Researcher: The target is an ATP-dependent 26S proteasome regulatory subunit from Methanosarcinaceae, possibly just one domain, and the binder is a nanobody.

Target: MTKAGLWMRKRALIDTEPSITDEKAVEILKEFMSSQPPIGEEKASTVKVLSSSLVWKEDNEDKTRLAWWIRFIDSSFERDDSLPASVLIDAHSGEMLLFDYSRN

Starting nanobody: QVQLQESGGGLVQAGGSLRLSCAASGRTFSNYAIGWFRQAPGKEREFVATVGRFSNITVYADFVKGRFTLSRDNAKNMVYLQMNSLKPEDTAVYYCGAIRRDSYALTSSFYDYWGQGTQVTVSS

Backbone model:
């Protein structure tokens, strides 16, 4: 088994095609935000997706997950140089894994 | 690293209220996001609520529907979960967890540190 073959074997174990699209993942994100009182439907409706990418994310239990990494902003982002918000959504289950939205 | 301990659980009638506390000791508590999870017998640990290190944004599971309020006091190294309008379905062991500051984790397997849990029982 070559080095490339070993990498391919590891990738094949966790590199199944996503079960949900990035559009569905964005839908899940917006629904979650709409239900959150500090954010609400108005801010959620202003979401602008900057990027969506499939990534591999290892959790603290040594599981590797295929996930949608979505970078976005909404109306609460006041400056062009503000760091965008992001979310990590399991690409098979739609489970929200990480949500980085600590800006006001 | 941080050490966490929950308190404030107990037996309460449906419609009642409880306030859970998560006390932290150890390294700088303010560098961590804090989340509450719950686990009913035979179920997986389920996300309830989380607050970021700056206390300005809290996020909740959908089933909370405005009934719970999470707050954070970095000066006292405390996080509080005020639970109102409790239902029998809220019966579980409640755990607080801590994760390094870059993300709110809504999935329990991403948390670095956990308390031992406090039992909440809501009778009908």
């Amino acid at each position: 088994m070559t080095k490339a073959g070993l990498w391919m074997r590891k990738r094949a174990l966790i590199d199944t095609e996503p079960s949900i699209t990035d559009e569905k993942a964005v839908e899940i994100l917006k629904e979650f935000m709409s239900s959150q009182p500090p954010i609400g439907e108005e801010k959620a409706s202003t979401v602008k997706v900057l990027s969506s990418s499939l990534v591999w994310k290892e959790d603290n239990e040594d599981k590797t997950r295929l996930a949608w990494w979505i970078r976005f902003i909404d109306s609460s982002f006041e400056r062009d140089d503000s760091l965008p918000a992001s979310v990590l959504i399991d690409a098979h289950s739609g489970e929200m894994l990480l949500f980085d939205y600590s800006r006001n | 690293q941080v050490q966490l301990q929950e308190s404030g659980g107990g037996l309460v009638q449906a419609g009642g209220s409880l306030r859970l506390s998560c006390a932290a000791s150890g390294r700088t508590f303010s560098n961590y996001a804090i989340g509450w999870f719950r686990q009913a017998p035979g179920k997986e640990r389920e996300f309830v609520a989380t607050v970021g290190r700056f206390s300005n944004i809290t996020v909740y599971a959908d089933f909370v529907k405005g009934r719970f309020t999470l707050s954070r006091d970095n000066a006292k190294n405390m996080v509080y979960l005020q639970m109102n309008s409790l239902k029998p379905e809220d019966t579980a062991v409640y755990y607080c967890g801590a994760i390094r500051r870059d993300s709110y984790a809504l999935t329990s397997s991403f948390y670095d540190y956990w308390g031992q849990g406090t039992q909440v029982t809501v009778s009908s």

Where is the site?

Modeller: It centres on the target's Leu97 to Asp100 strand, with helical Phe32 and a polar stretch from Lys57 to Glu61 alongside. CDR3 makes most contacts, assisted by CDR2. Numbering is sequential along each chain, not an antibody scheme. All structures and binding effects here are computed, not measured.

Researcher: With the starting nanobody as the reference, what does p.Tyr104Glu do?

Modeller: Tyr104, in CDR3, shares a backbone hydrogen bond with target Phe99 and rests against Phe99 and Ser102. Predicted affinity decreases, and the candidate cannot be placed reliably. Glutamate probably substitutes poorly for a ring beside Phe99.

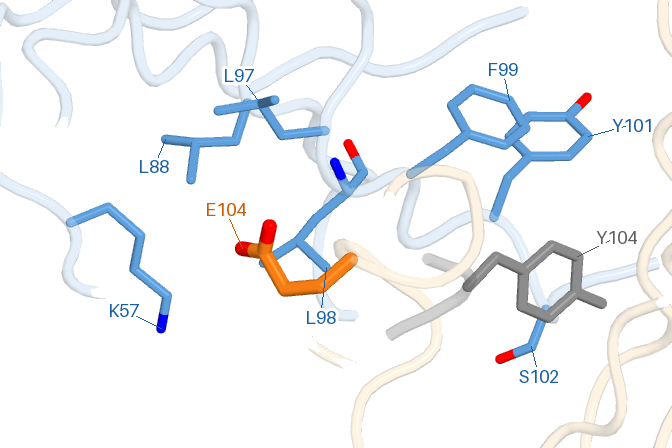
p.Tyr104Glu overlaid on the reference pose near target Phe99 and Ser102, with the old side chain gray, the new orange and target residues blue. Here and below, any dashes link polar atoms that lie close in one sampled model; some don't hold up in repeat predictions, and the text doesn't count them.

Researcher: And p.Tyr104Asp?

Modeller: It replaces the same ring against target Phe99. Again predicted affinity decreases, with no dependable pose. Both acids likely sacrifice packing and put charge on a nonpolar surface.

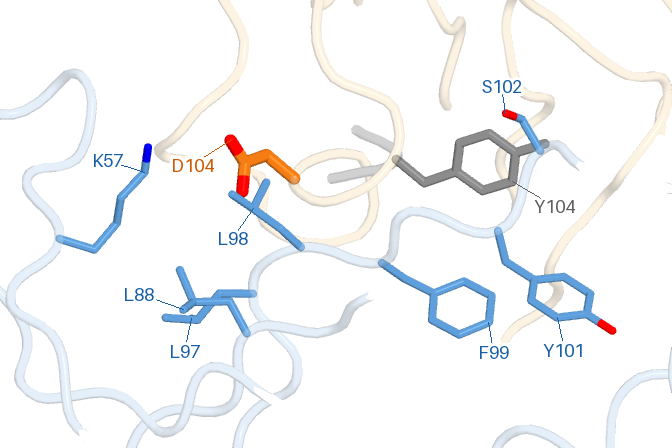
p.Tyr104Asp overlaid on the reference pose near target Phe99 and Ser102.

Researcher: What about p.Ile99Val?

Modeller: Ile99, in CDR3, only grazes target Leu98. Predicted affinity is essentially unchanged. Valine makes no lasting contact, so trimming this marginal side chain apparently matters little. The reference keeps isoleucine.

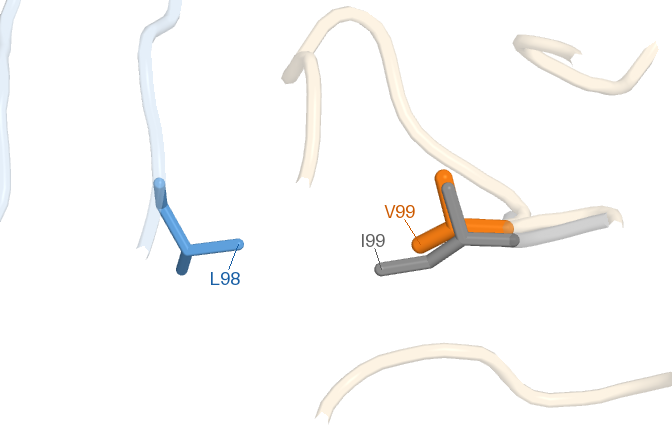
p.Ile99Val beside target Leu98.

Researcher: How does p.Thr107Ile+p.Ser109Tyr fare?

Modeller: In CDR3, Thr107 hydrogen-bonds to target Glu95 and the Met96 backbone and touches Leu97; Ser109 bonds to target Asp59, Arg65 and the Asn60 backbone. The pair decreases predicted affinity, leaving the pose uncertain. Tyrosine may crowd serine's polar niche, but the edits are not separated.

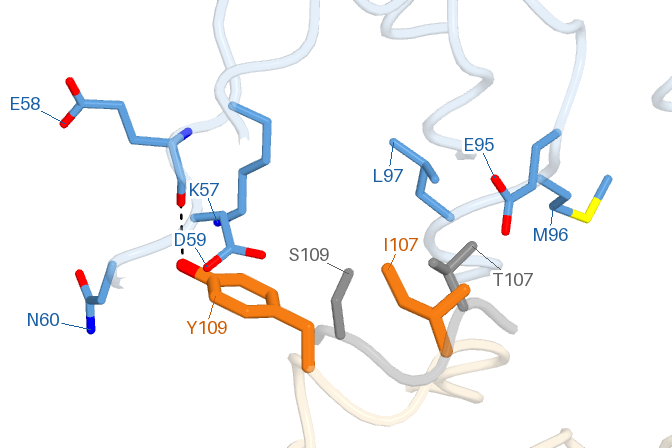
p.Thr107Ile+p.Ser109Tyr near target Asp59, Asn60, Glu95 and Leu97.

Researcher: And p.Ser103Phe+p.Phe110Gln?

Modeller: Also in CDR3, Ser103 touches target Leu98, while Phe110 lies across target Lys57, Asp59, Arg65, Leu97 and Leu98. Predicted affinity decreases. No reliable pose emerges; lost ring packing at 110 or added bulk at 103 could be responsible.

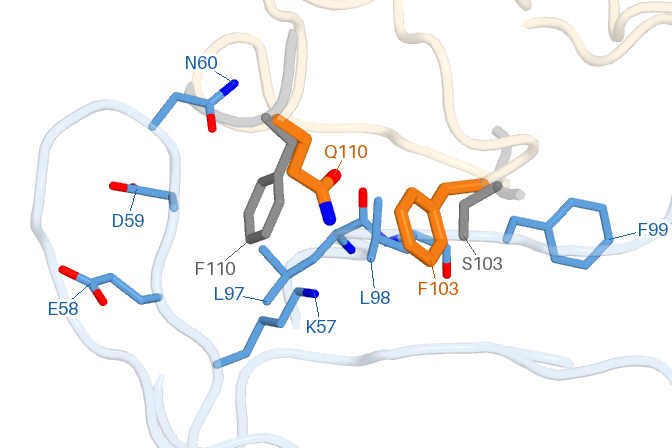
p.Ser103Phe+p.Phe110Gln overlaid on the reference pose near target Lys57, Leu97 and Leu98.

Researcher: What happens with p.Leu106Phe?

Modeller: Leu106, in CDR3, meets target Phe32 and Met96 and shares a backbone hydrogen bond with Leu97. Predicted affinity increases greatly, making this the reference. Phenylalanine keeps those contacts and also nestles against target Leu97, Leu98 and Phe99, probably filling the hydrophobic patch better. Elsewhere, nanobody Ser103 gains a hydrogen bond to target Asp100, while Thr107 lets go of target Glu95 and Val59 of target Phe99.

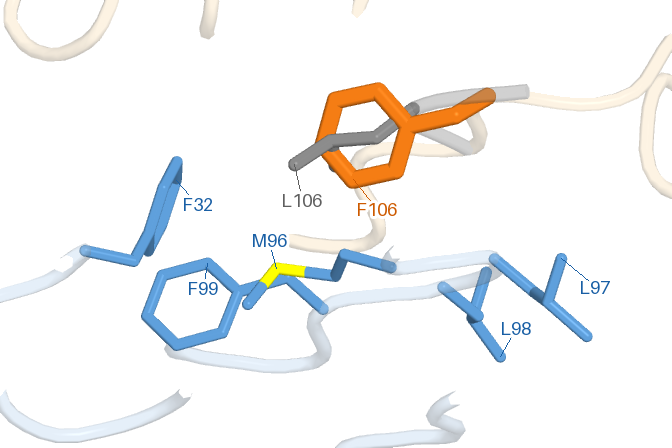
p.Leu106Phe among target Phe32, Met96, Leu97, Leu98 and Phe99.

Researcher: How about p.Ser103Asp+p.Phe110Tyr?

Modeller: Ser103 now bonds to target Asp100, and Phe110 contacts target Lys57, Leu88, Leu97 and Leu98. A large decrease in predicted affinity follows, without a trustworthy pose. Aspartate may repel Asp100, or tyrosine's hydroxyl may sit badly among leucines.

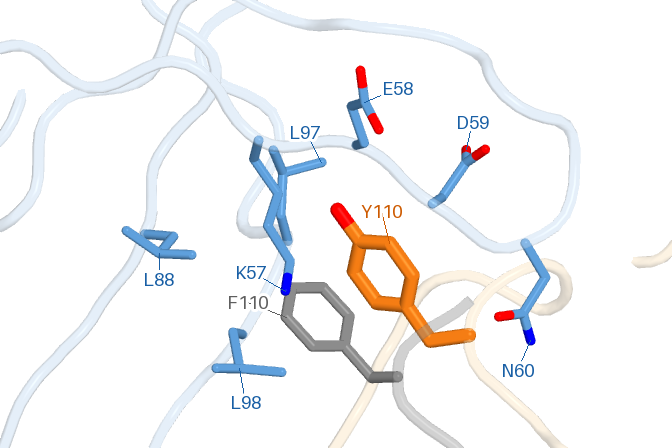
p.Phe110Tyr near target Lys57, Leu88, Leu97 and Leu98.

Researcher: And p.Phe106Tyr+p.Thr107Pro?

Modeller: Phe106 occupies the hydrophobic patch; Thr107 now only skims target Asp59, Arg65 and Leu97. Predicted affinity decreases sharply. Tyrosine retains target Phe32, Met96 and the backbone bond but loses the packing with Leu97 through Phe99. Proline touches target Leu97, and nanobody Ser103 loses its hydrogen bond. The hydroxyl may fit poorly, or proline may distort the loop.

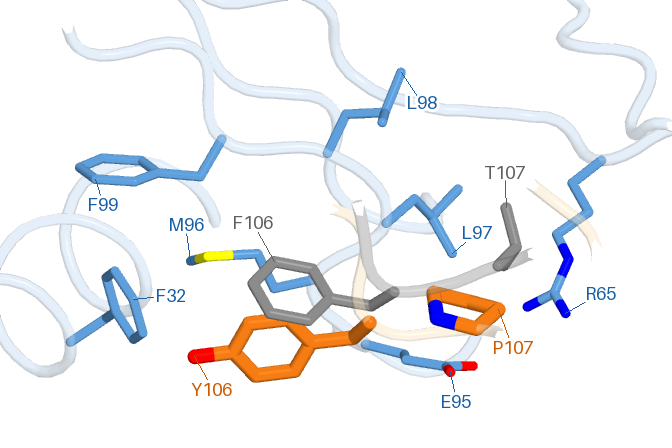
p.Phe106Tyr+p.Thr107Pro near target Phe32, Met96, Leu97 and Phe99.

Researcher: What of p.Phe106Asp+p.Thr107Val?

Modeller: The same patch-filling ring and lightly engaged threonine are replaced. Predicted affinity decreases steeply, and the pose is unresolved. Charge in a hydrophobic patch is the likelier problem, though valine is not tested alone.

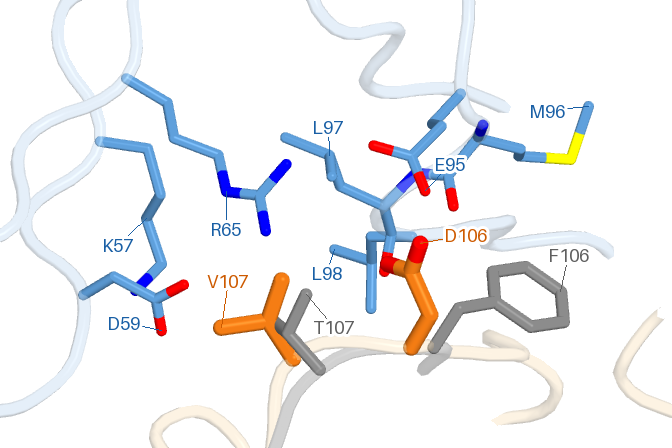
p.Phe106Asp+p.Thr107Val overlaid on the reference pose near target Met96, Leu97 and Leu98.

Researcher: And p.Phe106Leu+p.Thr107Glu?

Modeller: Phe106 spans target Phe32 and Met96 through Phe99, while Thr107 brushes target Asp59. Here too predicted affinity decreases greatly, with no convincing placement. Restoring leucine undoes the earlier gain, and glutamate may add repulsion from Asp59.

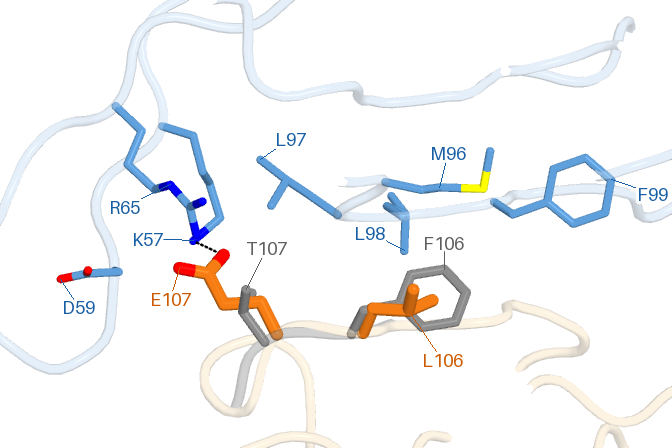
p.Phe106Leu+p.Thr107Glu near target Asp59, Met96, Leu97 and Phe99.

Researcher: What does p.Asn56Ile+p.Phe106Tyr give?

Modeller: Asn56, in CDR2, lightly touches target Pro38 and Asn104; Phe106 sits in its patch. The result is a large decrease in predicted affinity and an uncertain pose. Both candidates with Tyr106 fare badly, suggesting its hydroxyl is unwelcome, although each carries another edit.

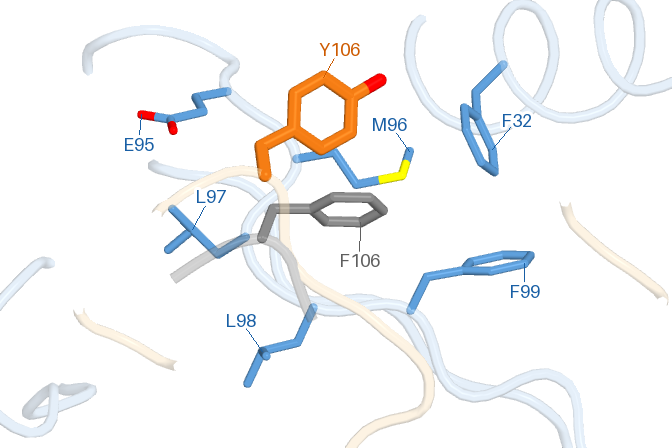
p.Phe106Tyr near target Phe32, Met96 and Phe99.

Researcher: How does p.Asp102Ser+p.Ser103Thr do?

Modeller: Asp102, in CDR3, leans on target Ser102; nanobody Ser103 touches target Leu98 and bonds to Asp100. Predicted affinity decreases substantially. The new serine merely grazes target Asp100, and threonine contacts it without the hydrogen bond. Nanobody Arg101 also approaches the like-charged target Lys57. These shifts may outweigh hydrogen bonds gained at nanobody Thr107 and Ser109.

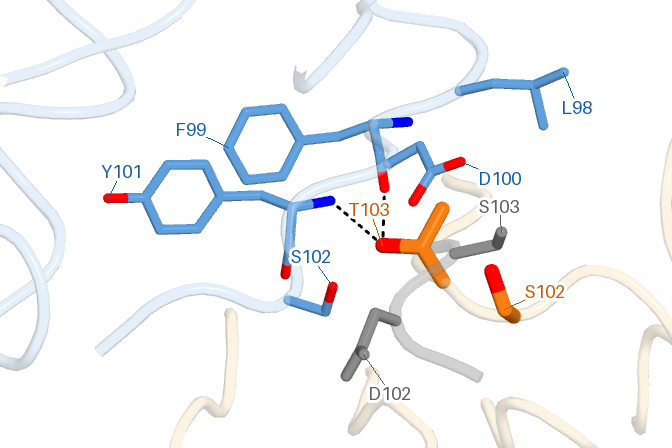
p.Asp102Ser+p.Ser103Thr near target Leu98, Asp100 and Ser102.

Researcher: And p.Arg100Lys+p.Thr107Ile?

Modeller: Arg100, in CDR3, has no persistent target contact, and Thr107 only skims target Asp59, Arg65 and Leu97. Predicted affinity increases, and both edits join the reference. Lysine stays off the target, while isoleucine settles against Asp59 and Leu97. That packing plausibly helps, though neither edit is isolated. It also points to Tyr109 as the trouble in the earlier Ile107 candidate, albeit in a different background.

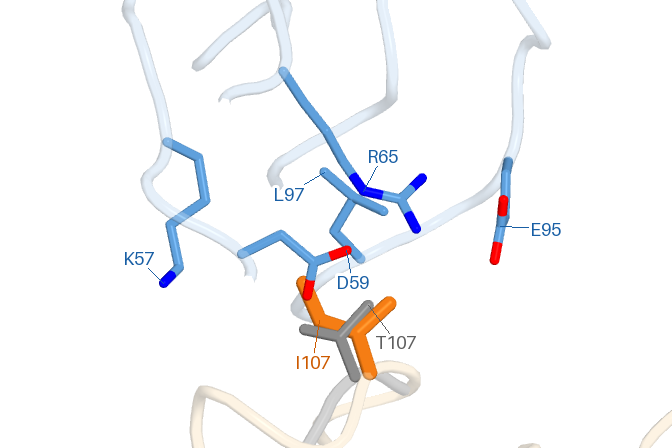
p.Thr107Ile near target Asp59, Arg65 and Leu97.

Researcher: What about p.Gly52Ile+p.Phe54Ser?

Modeller: Neither CDR2 residue holds a steady contact with the target. Together the edits increase predicted affinity, giving a new reference. Isoleucine brushes target Tyr101 and Ser102, and serine hydrogen-bonds to Ser102. Nanobody Ser55 gains a bond to the target Arg103 backbone, while Asn56 and Ile57 engage target Asn104. CDR2 seems to seat better on the target's tail, although nanobody Asp102 and Ser109 lose some contacts.

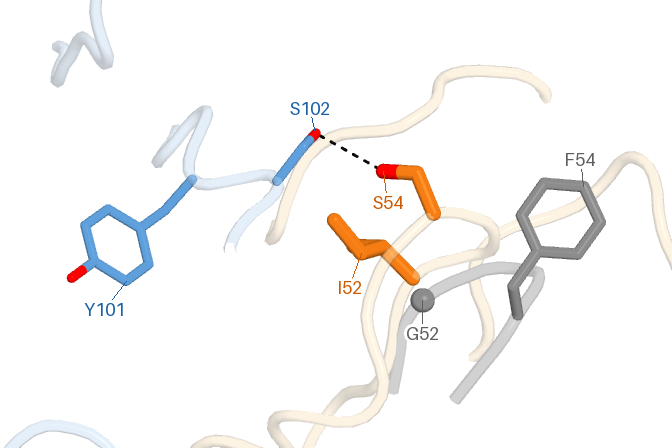
p.Gly52Ile+p.Phe54Ser near target Tyr101 and Ser102, with the old binder overlaid on the new pose.

Researcher: And p.Ala105Lys+p.Tyr111Ile?

Modeller: In CDR3, Ala105 just reaches target Leu97 and Leu98, and the Tyr111 backbone bonds to target Asn60. Predicted affinity decreases heavily, with no settled pose. Lysine may be too long and charged beside the leucines, though losing the tyrosine could also matter.

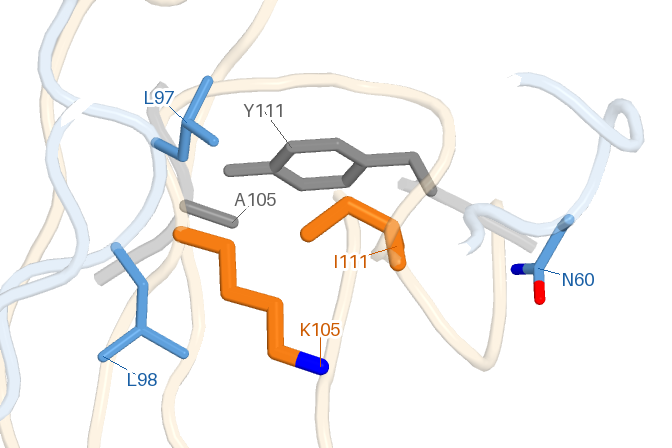
p.Ala105Lys+p.Tyr111Ile near target Asn60, Leu97 and Leu98.

Researcher: What comes of p.Arg101Asp+p.Phe110His?

Modeller: Arg101, in CDR3, rests on target Leu98 near the positive Lys57; Phe110 covers target Lys57, Asp59 and Leu97. Predicted affinity decreases sharply, and placement is unreliable. Any relief of charge repulsion is perhaps outweighed by losing arginine's packing or by histidine's smaller, more polar ring.

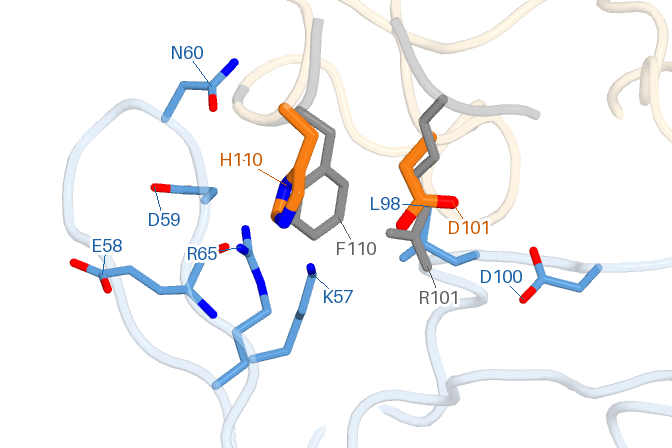
p.Arg101Asp+p.Phe110His overlaid on the reference pose near target Lys57, Asp59 and Leu98.

Researcher: And p.Ser54Asp+p.Asp102Tyr?

Modeller: Ser54 bonds to target Ser102, while Asp102 now only grazes target Asp100 and Ser102. There is a large decrease in predicted affinity. The new aspartate makes no stable contact, and tyrosine only skims target Asp100. Nanobody Ser55 and Asn56 lose their bonds to the tail too, so loosening of CDR2 is a likely cause.

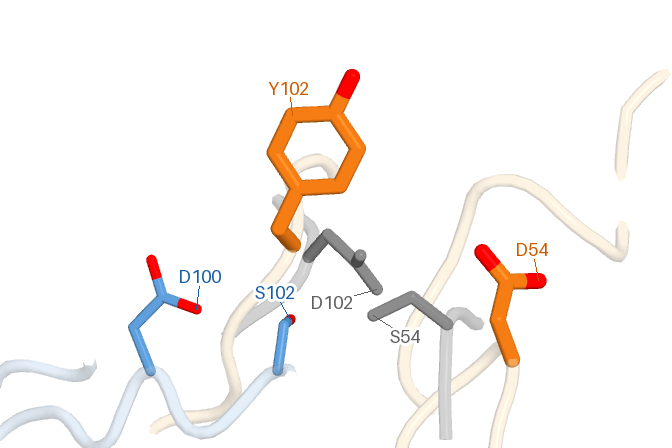
p.Ser54Asp+p.Asp102Tyr near target Asp100 and Ser102.

Researcher: How about p.Tyr104Phe?

Modeller: Tyr104 now lies against target Phe99 and Tyr101, still backbone-bonded to Phe99. Removing its hydroxyl decreases predicted affinity greatly. Phenylalanine keeps the Phe99 contacts but trades target Tyr101 for Phe32, and nanobody Ser54, Ser55 and Asn56 lose hydrogen bonds to the tail. The hydroxyl shows no bond to the target, but may orient the ring in a way that supports CDR2.

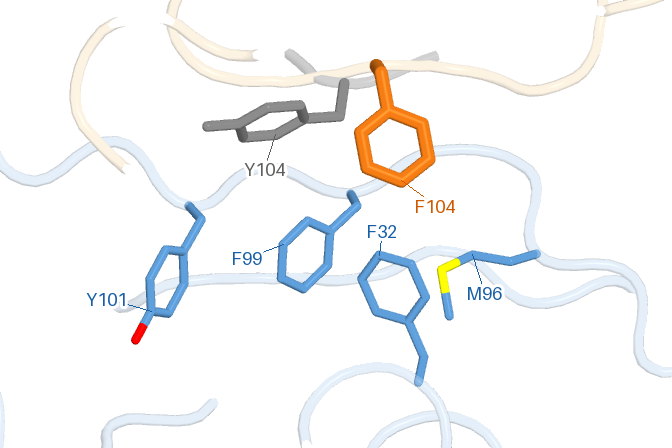
p.Tyr104Phe near target Phe32, Phe99 and Tyr101.

Researcher: And p.Tyr111Arg?

Modeller: Tyr111 engages target Asn60 through its backbone. Predicted affinity decreases steeply, and no credible pose remains. The contacts don't explain this, since arginine has the same backbone; the ring may help shape CDR3.

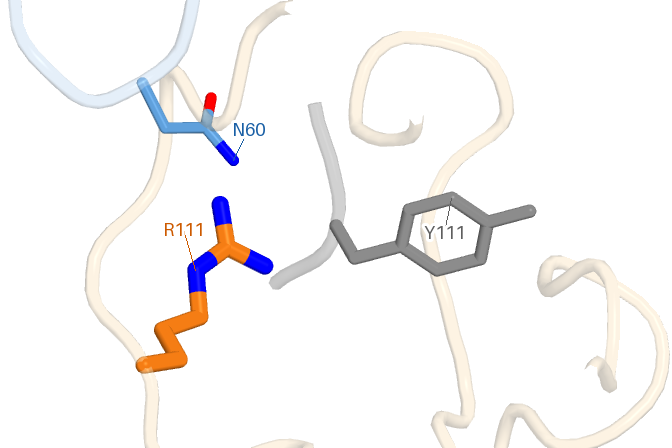
p.Tyr111Arg overlaid on the reference pose near target Asn60.

Researcher: Which design is best overall?

Modeller: The reference carrying p.Gly52Ile+p.Phe54Ser+p.Arg100Lys+p.Leu106Phe+p.Thr107Ile. Its predicted affinity is far above the starting nanobody's, and its interface is modelled with confidence.

Final nanobody: QVQLQESGGGLVQAGGSLRLSCAASGRTFSNYAIGWFRQAPGKEREFVATVIRSSNITVYADFVKGRFTLSRDNAKNMVYLQMNSLKPEDTAVYYCGAIKRDSYAFISSFYDYWGQGTQVTVSS

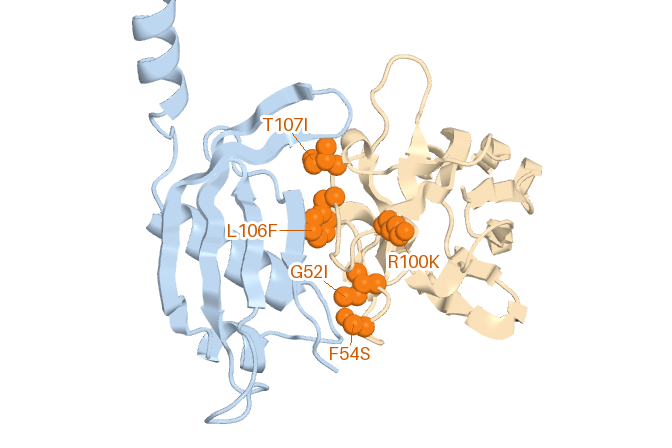
The final complex, with the target pale blue, the nanobody pale orange and side chains differing from the start as orange spheres.

Researcher: So what does this target want from a binder?

Modeller: The predictions favor a CDR3 backbone-bonded to target Leu97 and Phe99, with phenylalanine at nanobody 106 filling the patch by target Phe32 and Met96, and tyrosine specifically at 104. Nanobody Tyr111 is worth keeping, as it and its neighbors hold target Asn60.

Paired edits give less certain support to nanobody Phe110 and Ile107 against target Leu97, and to small serines at 103, 109 and 54, bonding to target Asp100, Asp59 and Ser102 respectively. They also favor Ile52 with Ser54, a pairing that brings CDR2 onto the target's tail.

The predictions argue against acids at nanobody 104, removing that tyrosine's hydroxyl, and arginine at 111. More tentatively, avoid charged or more polar replacements at 106 and 110, and bulk or charge where those serines sit.